Side-chain edits in a minibinder against a Fic family protein

The site on the Fic family protein from Rufibacter sp. LB8 posed a mixed chemical problem. Greasy helical surfaces lay beside charged residues and polar loops, and a binder had to accommodate both. All structures and binding outcomes here were computed predictions, with nothing measured in an assay.

Target sequence: MHKIAFEELYDWAGKYRTTQVQVGLLTPPPPKDIPVLLYQFVDNLNYKLSIAHTEKDHLEVLLYGHYEFVRIHPFNNGNGRTGRLLLNLLALKLGYQPMELYKREGDARGVYIQAMREADKGNFEALKELLRSELTRF

Starting binder sequence: QELSEDEREDLEAFRRFIMALLQILDFGGNPEIKKIAKELFNEAVKEFFKDLSSFSDDDDDDDDDYDLD

Folding the sequences together gives this model.
């Protein structure tokens, strides 16, 4: 069931980006690594979901699910909005309302962008705090 | 607005990835949560298509690149 859908996702390798790119300060993985990285990403995400019990665990799932997808940067375009959609699907799975971390204008856009830049340097505290501040139960 | 072949492929990649994730996440068969997830997905597809058809390269790059400079 889920294994079959997962294998279809992995086997759909022909439409990921085929060029090396730079996204601000982030250098995403080489295109050749994208299929295996997405396979590992989904496998890790499923594991983290299976053991997540506390709000702290839920924040770690959301942080990982959002940031790791954006870091892999698997598509030519739409990676940011796909990462934000994924975040909200995970929030729903964990019992939380969808959230809006990013707006095209205003201070919220700058806060999100700066948190992502810090995560690119290995500092996840700003992004974690942003997620925590937006977390709302159904 | 006509989508280029590359833009159509990007949209299709996005749709397939998200559809697979919706199956994997399963939402426990809860029809109300699945409905909300589908609505989020449909809105994201509309925004993806709208941004491709209405933006210059600058707008979409800003979103995905999260580059403030």
């Amino acid at each position: 069931m889920h294994k079959i859908a997962f294998e279809e996702l992995y086997d759909w390798a022909g439409k990921y980006r085929t060029t090396q790119v730079q996204v601000g300060l982030l250098t995403p993985p080489p295109p050749k690594d994208i299929p295996v990285l997405l396979y590992q990403f989904v496998d890790n995400l499923n594991y983290k979901l299976s053991i997540a019990h506390t709000e702290k665990d839920h924040l770690e799932v959301l942080l990982y699910g959002h940031y790791e997808f954006v870091r892999i940067h698997p598509f030519n375009n739409g990676n940011g909005r796909t990462g934000r959609l994924l975040l909200n699907l995970l929030a729903l799975k964990l019992g939380y309302q969808p959230m809006e971390l990013y707006k095209r204008e205003g201070d919220a856009r700058g806060v999100y962008i700066q948190a992502m830049r810090e995560a690119d340097k290995g500092n996840f505290e700003a992004l974690k705090e942003l997620l925590r501040s937006e977390l709302t139960r159904f | 607005q006509e989508l280029s072949e590359d833009e159509r492929e990007d949209l299709e990649a996005f749709r397939r990835f998200i559809m697979a994730l919706l199956q994997i996440l399963d939402f426990g068969g809860n029809p109300e949560i699945k409905k909300i997830a589908k609505e989020l997905f449909n809105e994201a597809v509309k925004e993806f298509f709208k941004d491709l058809s209405s933006f210059s390269d600058d707008d979409d790059d800003d979103d995905d690149d999260y580059d403030l400079d």

The 69-residue binder had two helices and an acidic tail. Each mutant was built from and compared with the best design so far, called the parent sequence. Edited positions are the binder's, and the residues they contact are the target's.

The first mutant combined Q to R at position 23, in the first helix, with E to D at position 32, in the second. Q23 had made a backbone hydrogen bond to target H2, while E32 had no stable partner. Predicted affinity increased, and both edits were kept. R23 formed a salt bridge with target E8, the likelier cause since D32 also lacked a partner.

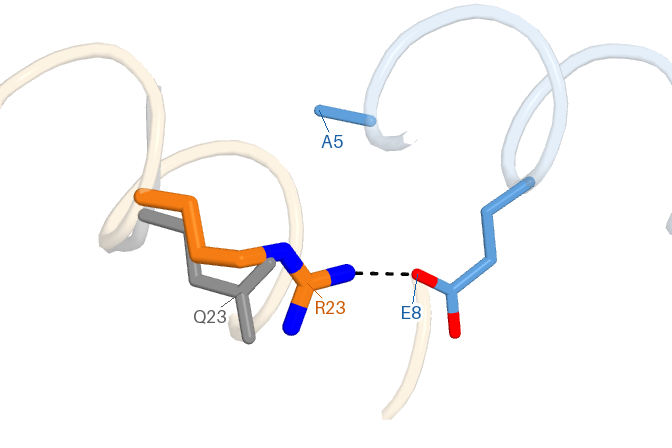
Q to R at position 23 near target A5 and E8, with the old side chain gray, the new one orange and target residues blue. Only one of the repeated predictions is pictured each time, with dashes for its possible hydrogen bonds; the description keeps to bonds found in a majority of the models.

Next came F to L at position 14 and A to D at position 44. F14 had rested against target T82 and L85, and A44 had grazed R81 and L85. With these edits, affinity was expected to fall sharply. The binder could not be placed reliably. Reduced nonpolar coverage or a charge beside target L85 may have been responsible.

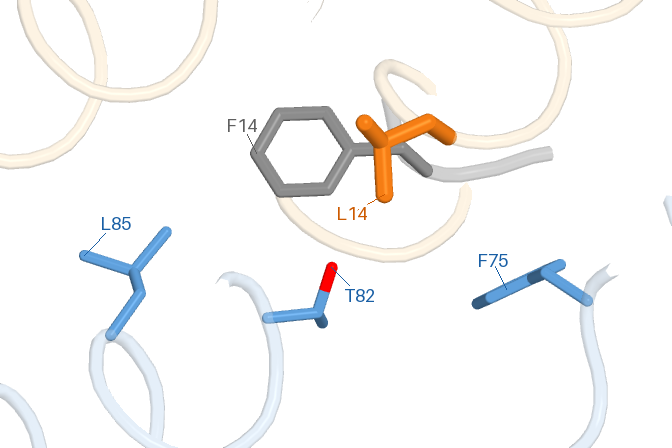
F to L at position 14, with target F75, T82 and L85.

D to E at position 10 was paired with L to T at position 52. D10 had hydrogen-bonded to target N77, and loop residue L52 had no lasting contact. The complex showed improved predicted binding, and this mutant became the parent sequence. E10 kept that bond, reached the backbone of target N76 and N77, and lay against F75 and N76. Its extra methylene probably gave better access to this loop, while T52 remained unengaged.

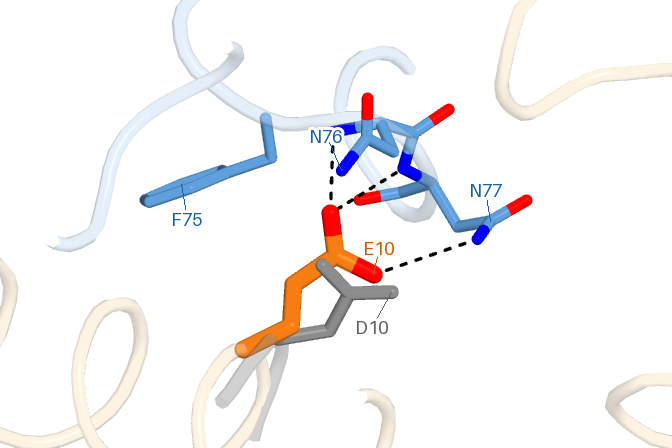
D to E at position 10, with target F75, N76 and N77.

Another mutant carried R to A at position 16, I to S at position 18 and I to K at position 33. The old residues had contacted target W12, L85, and the L92 and F138 pair, respectively. The edits produced looser modelled binding. The binder moved, A16 still met W12, and K33 added a hydrogen bond to the L92 backbone while retaining the old contacts. S18 scarcely reached L85, suggesting a cost from lost nonpolar contact.

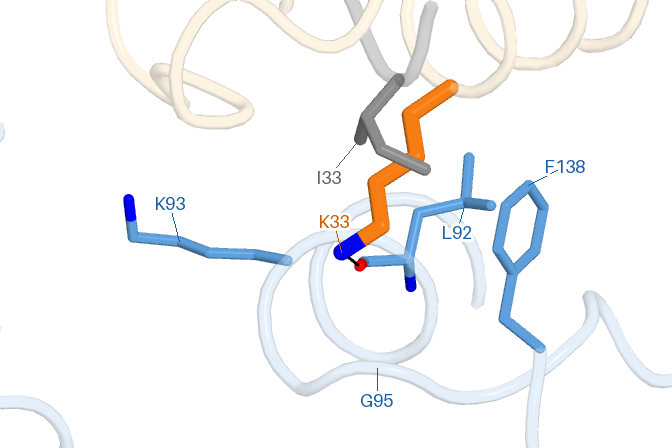
I to K at position 33, with target L92, K93 and F138.

I to R at position 24 accompanied D to E at position 61. I24 had nestled among target H2, A5, F6, V42 and N46, and tail residue D61 had formed a salt bridge with R109. The mutant greatly underperformed the parent sequence in the prediction. R24 retained only A5 and V42, E61 lost the bridge, and the binder was displaced. A charged group probably suited the largely nonpolar patch poorly.

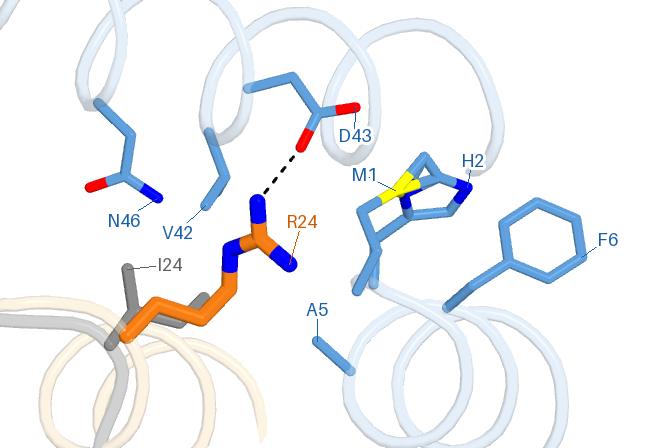
I to R at position 24, with target A5, F6, V42 and N46.

The next edits were R to Q at position 16, F to E at position 27 and D to T at position 67. R16 had lain against target W12, F27 had covered L89, L92 and K93 from the loop between the helices, and D67 had been peripheral. Computed affinity fell steeply, and no dependable binding geometry emerged. Replacing a ring with a carboxylate beside target leucines was a plausible cause.

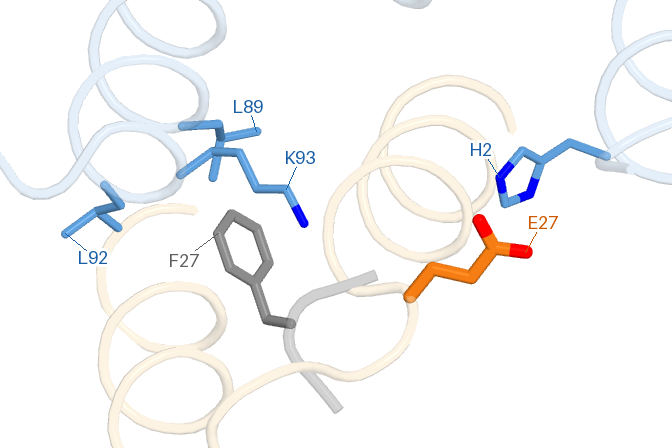
F to E at position 27, overlaid on the earlier design's pose, with target L89, L92 and K93.

L to I at position 40 was combined with L to F at position 68. L40 had contacted target L92 and P98, and L68 had brushed R117. Predicted affinity decreased. I40 kept the same partners and F68 settled against target I113 and R117, but binder E12 and A13 lost contact with target W12 and F75. The local contacts did not explain the decline.

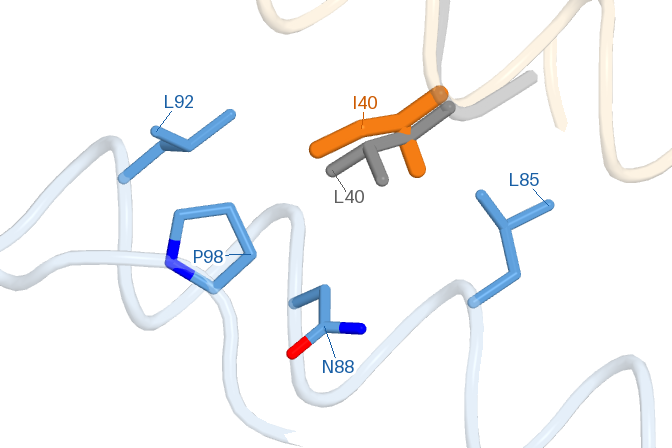
L to I at position 40, with target N88, L92 and P98.

A further mutant carried F to M at position 14, L to M at position 21 and E to D at position 47. F14 had contacted target F75, T82 and L85, L21 had met V42, and E47 had skirted R81. Affinity was expected to rise, and all three edits were carried forward. The binder settled differently, with M14 against target F75 and G78, M21 against L86, and D47 still marginal. Binder I18 and L25 gained target T82 and L90. Flexible methionines may have eased this fit, though no edit was isolated.

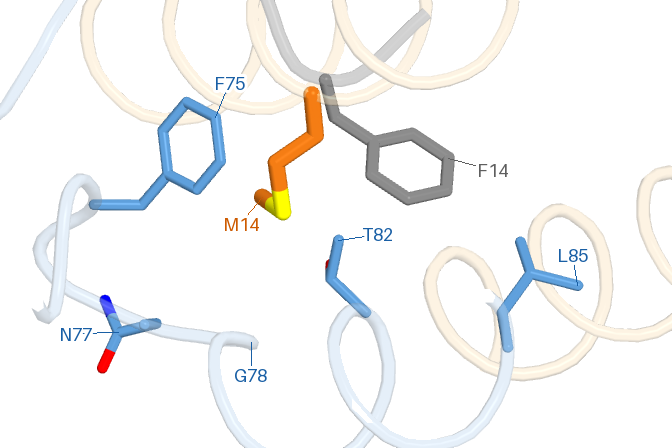
F to M at position 14, with target F75, G78, T82 and L85.

M to F at position 21 came with A to G at position 37. M21 had rested on target L86, and A37 had lightly touched L89 and L92. The complex showed severely impaired predicted binding. F21 reached target L45, L86, L89 and L90, but binder L25 lost L90, and G37 stayed marginal. The rigid ring may have crowded its neighbor, or glycine may have weakened the second helix.

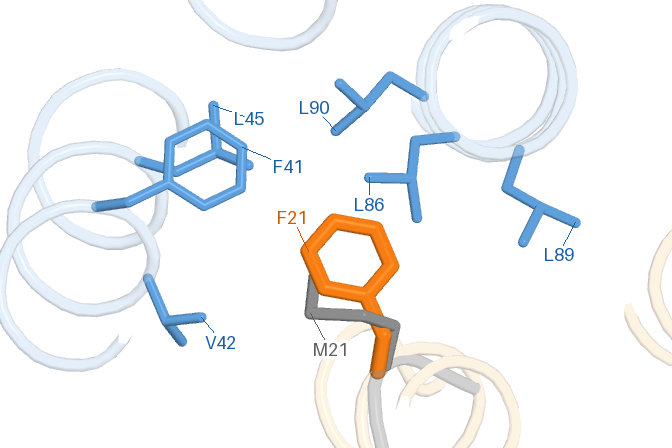
M to F at position 21, with target L45, L86, L89 and L90.

L to V at position 22 was joined by D to I at position 58 and D to E at position 61. L22 had contacted target L89, D58 had grazed N77, and D61 now had a salt bridge with R84. Modelled binding was looser than for the parent sequence. In a changed orientation, V22 kept L89, while I58 and E61 made only glancing contacts. The lost bridge or valine's weaker helix preference could have contributed.

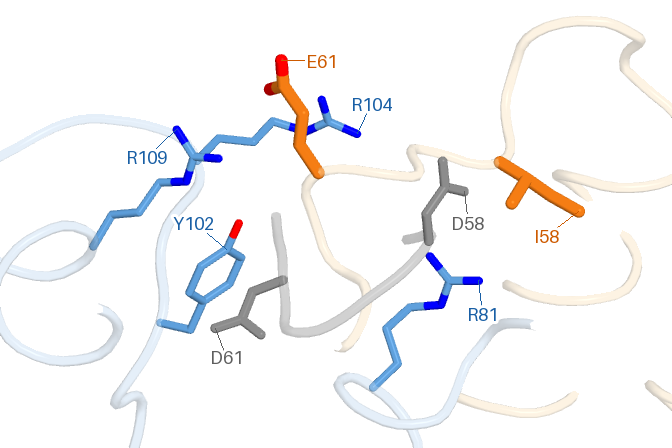
D to E at position 61 and D to I at position 58, with the old binder overlaid on the new pose near target R81, Y102 and R109.

R to P at position 16 and F to E at position 17 altered the middle of the first helix. R16 had contacted target W12, and F17 had sat among L9, W12 and F69. The mutant was predicted to underperform by a wide margin, and its placement was uncertain. Proline probably disrupted the helix, and glutamate would have brought charge into a hydrophobic pocket. Either might have sufficed.

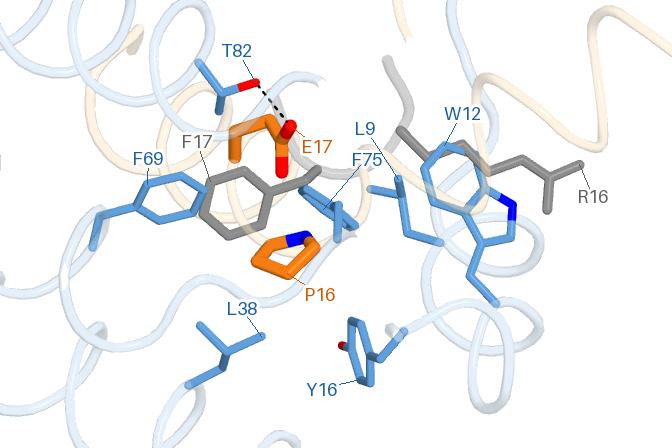
F to E at position 17 and R to P at position 16, with target L9, W12 and F69.

Another mutant combined L to M at position 25, F to T at position 27 and F to V at position 55. L25 had contacted target L89, L90 and K93, F27 had covered L89, L92 and K93, and F55 had no stable partner. Computed affinity fell sharply. The binder shifted, M25 kept its neighbors but lost a backbone hydrogen bond to K93, and V55 stayed unengaged. T27 only brushed K93, again suggesting that this patch needed a large nonpolar side chain.

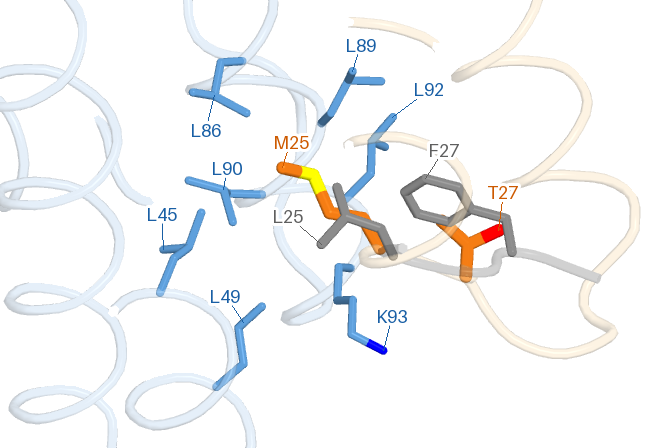
L to M at position 25 and F to T at position 27, with target L89, L90, L92 and K93.

L to F at position 40 was paired with F to I at position 41. L40 had lain against target P98, and F41 had just reached L85. Predicted affinity decreased greatly. F40 added target L85 and I41 remained marginal, but binder L22 lost target L89. Bulk at position 40 may have disturbed the seating of the helices.

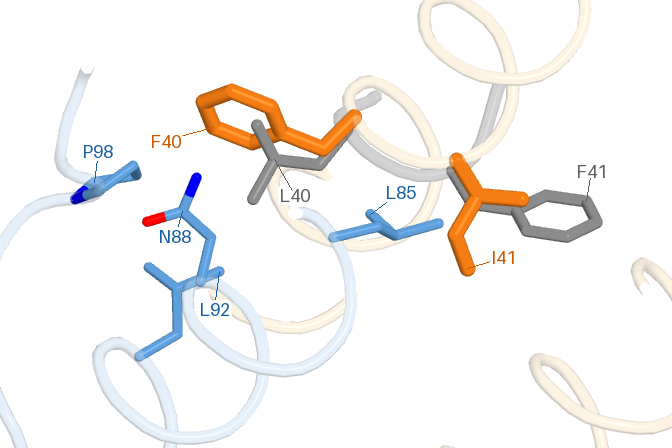
L to F at position 40 and F to I at position 41, with target L85, L92 and P98.

G to S at position 28 came with I to K at position 33. G28 had no persistent contact, and I33 had rested on target L92 and F138. Affinity was expected to rise, and both edits entered the parent sequence. S28 found no partner, while K33 kept both contacts and hydrogen-bonded to the L92 backbone as the binder repositioned. Lysine apparently offered both a nonpolar stem and a bonding tip, so its earlier setback probably arose from the accompanying edits.

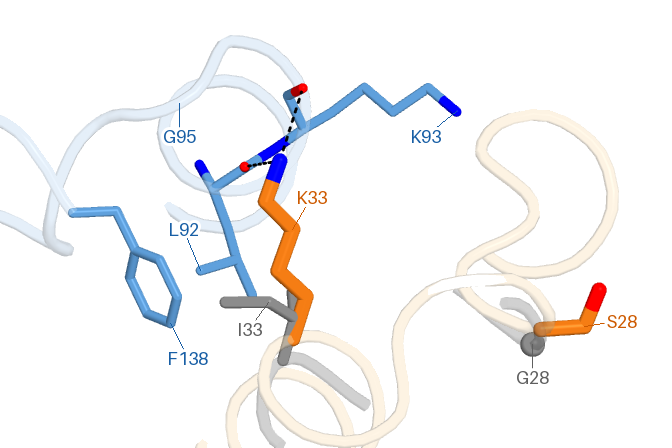
I to K at position 33 and G to S at position 28, with target L92, G95 and F138.

The next mutant carried E to W at position 9, L to F at position 40 and D to V at position 63. E9 had formed a salt bridge with target K15, L40 had contacted N88 and P98, and D63 had grazed G80 and Y112. The complex showed greatly impaired predicted binding. W9 lay against target W12 and K15 without the bridge, F40 added L89, and V63 disengaged. The lost charge pair and renewed bulk at position 40 were both plausible causes.

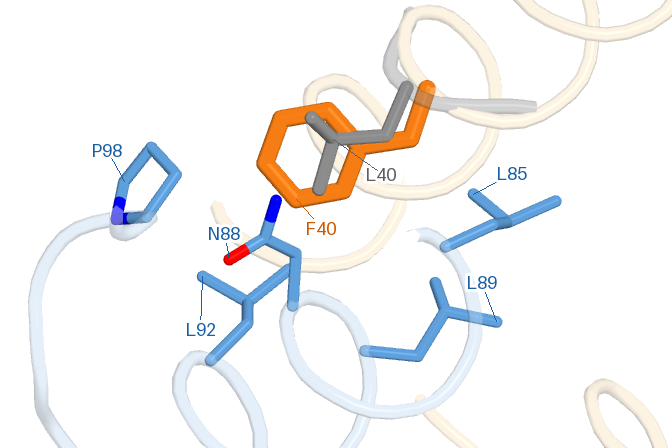
L to F at position 40, with target N88, L89 and P98.

D to E at position 61 was combined with D to I at position 62. D61 had made a backbone hydrogen bond to target Y102, and D62 had bonded to the backbone of G78 and G80. Modelled binding was roughly equivalent, and the parent sequence was retained. E61 formed a salt bridge with target R81, while I62 had no stable contact. Gain and loss may have offset each other, or these tail contacts mattered little.

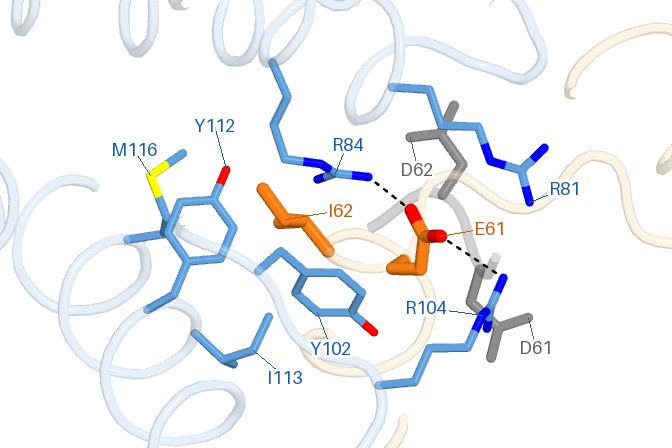
D to I at position 62 and D to E at position 61, with the old binder overlaid on the new pose near target R81, R84 and Y102.

The best design overall was the mutant that added S28 and K33 to the previously retained E10, M14, M21, R23, D32, D47 and T52. Its interface was modelled with confidence, and it was predicted to bind far better than the starting binder.

Final binder sequence: QELSEDEREELEAMRRFIMAMLRILDFSGNPDKKKIAKELFNEAVKDFFKDTSSFSDDDDDDDDDYDLD

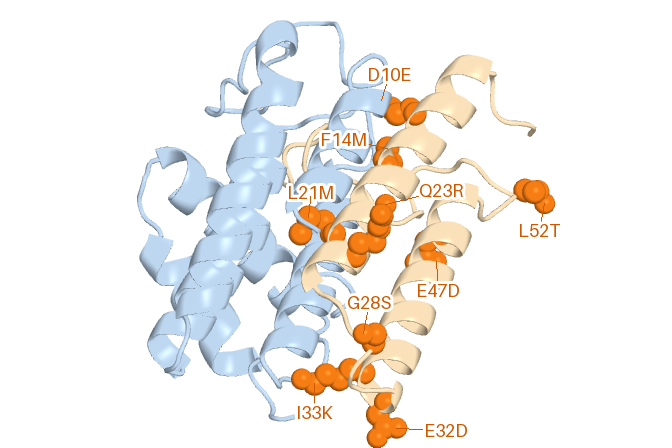
The whole final complex, with the target pale blue, the binder pale orange and side chains that differ from the start as orange spheres.

For this target, the predictions favored a nonpolar first-helix face, with binder F17 against target L9, F41 and F69, I18 against T82 and L85, I24 against A5, and flexible methionines at positions 14 and 21. Binder L22, L25, F27 and I36 covered the patch running from target L89 to K93, and leucine at position 40 met N88 and P98. Around this core, the predictions favored long polar side chains: binder E9 for target K15, E10 for the N76 loop, R23 for E8 and K33 for the L92 backbone. The acidic tail changed partners readily and gave less guidance.

The predictions disfavored mutants with charge at positions 17, 24, 27 or 44, small polar residues at 18 or 27, phenylalanine at 21 or 40, or proline or glycine at the helical positions tried. Because edits always came in groups, these assignments remained inferences, and additional contacts alone did not ensure tighter predicted binding.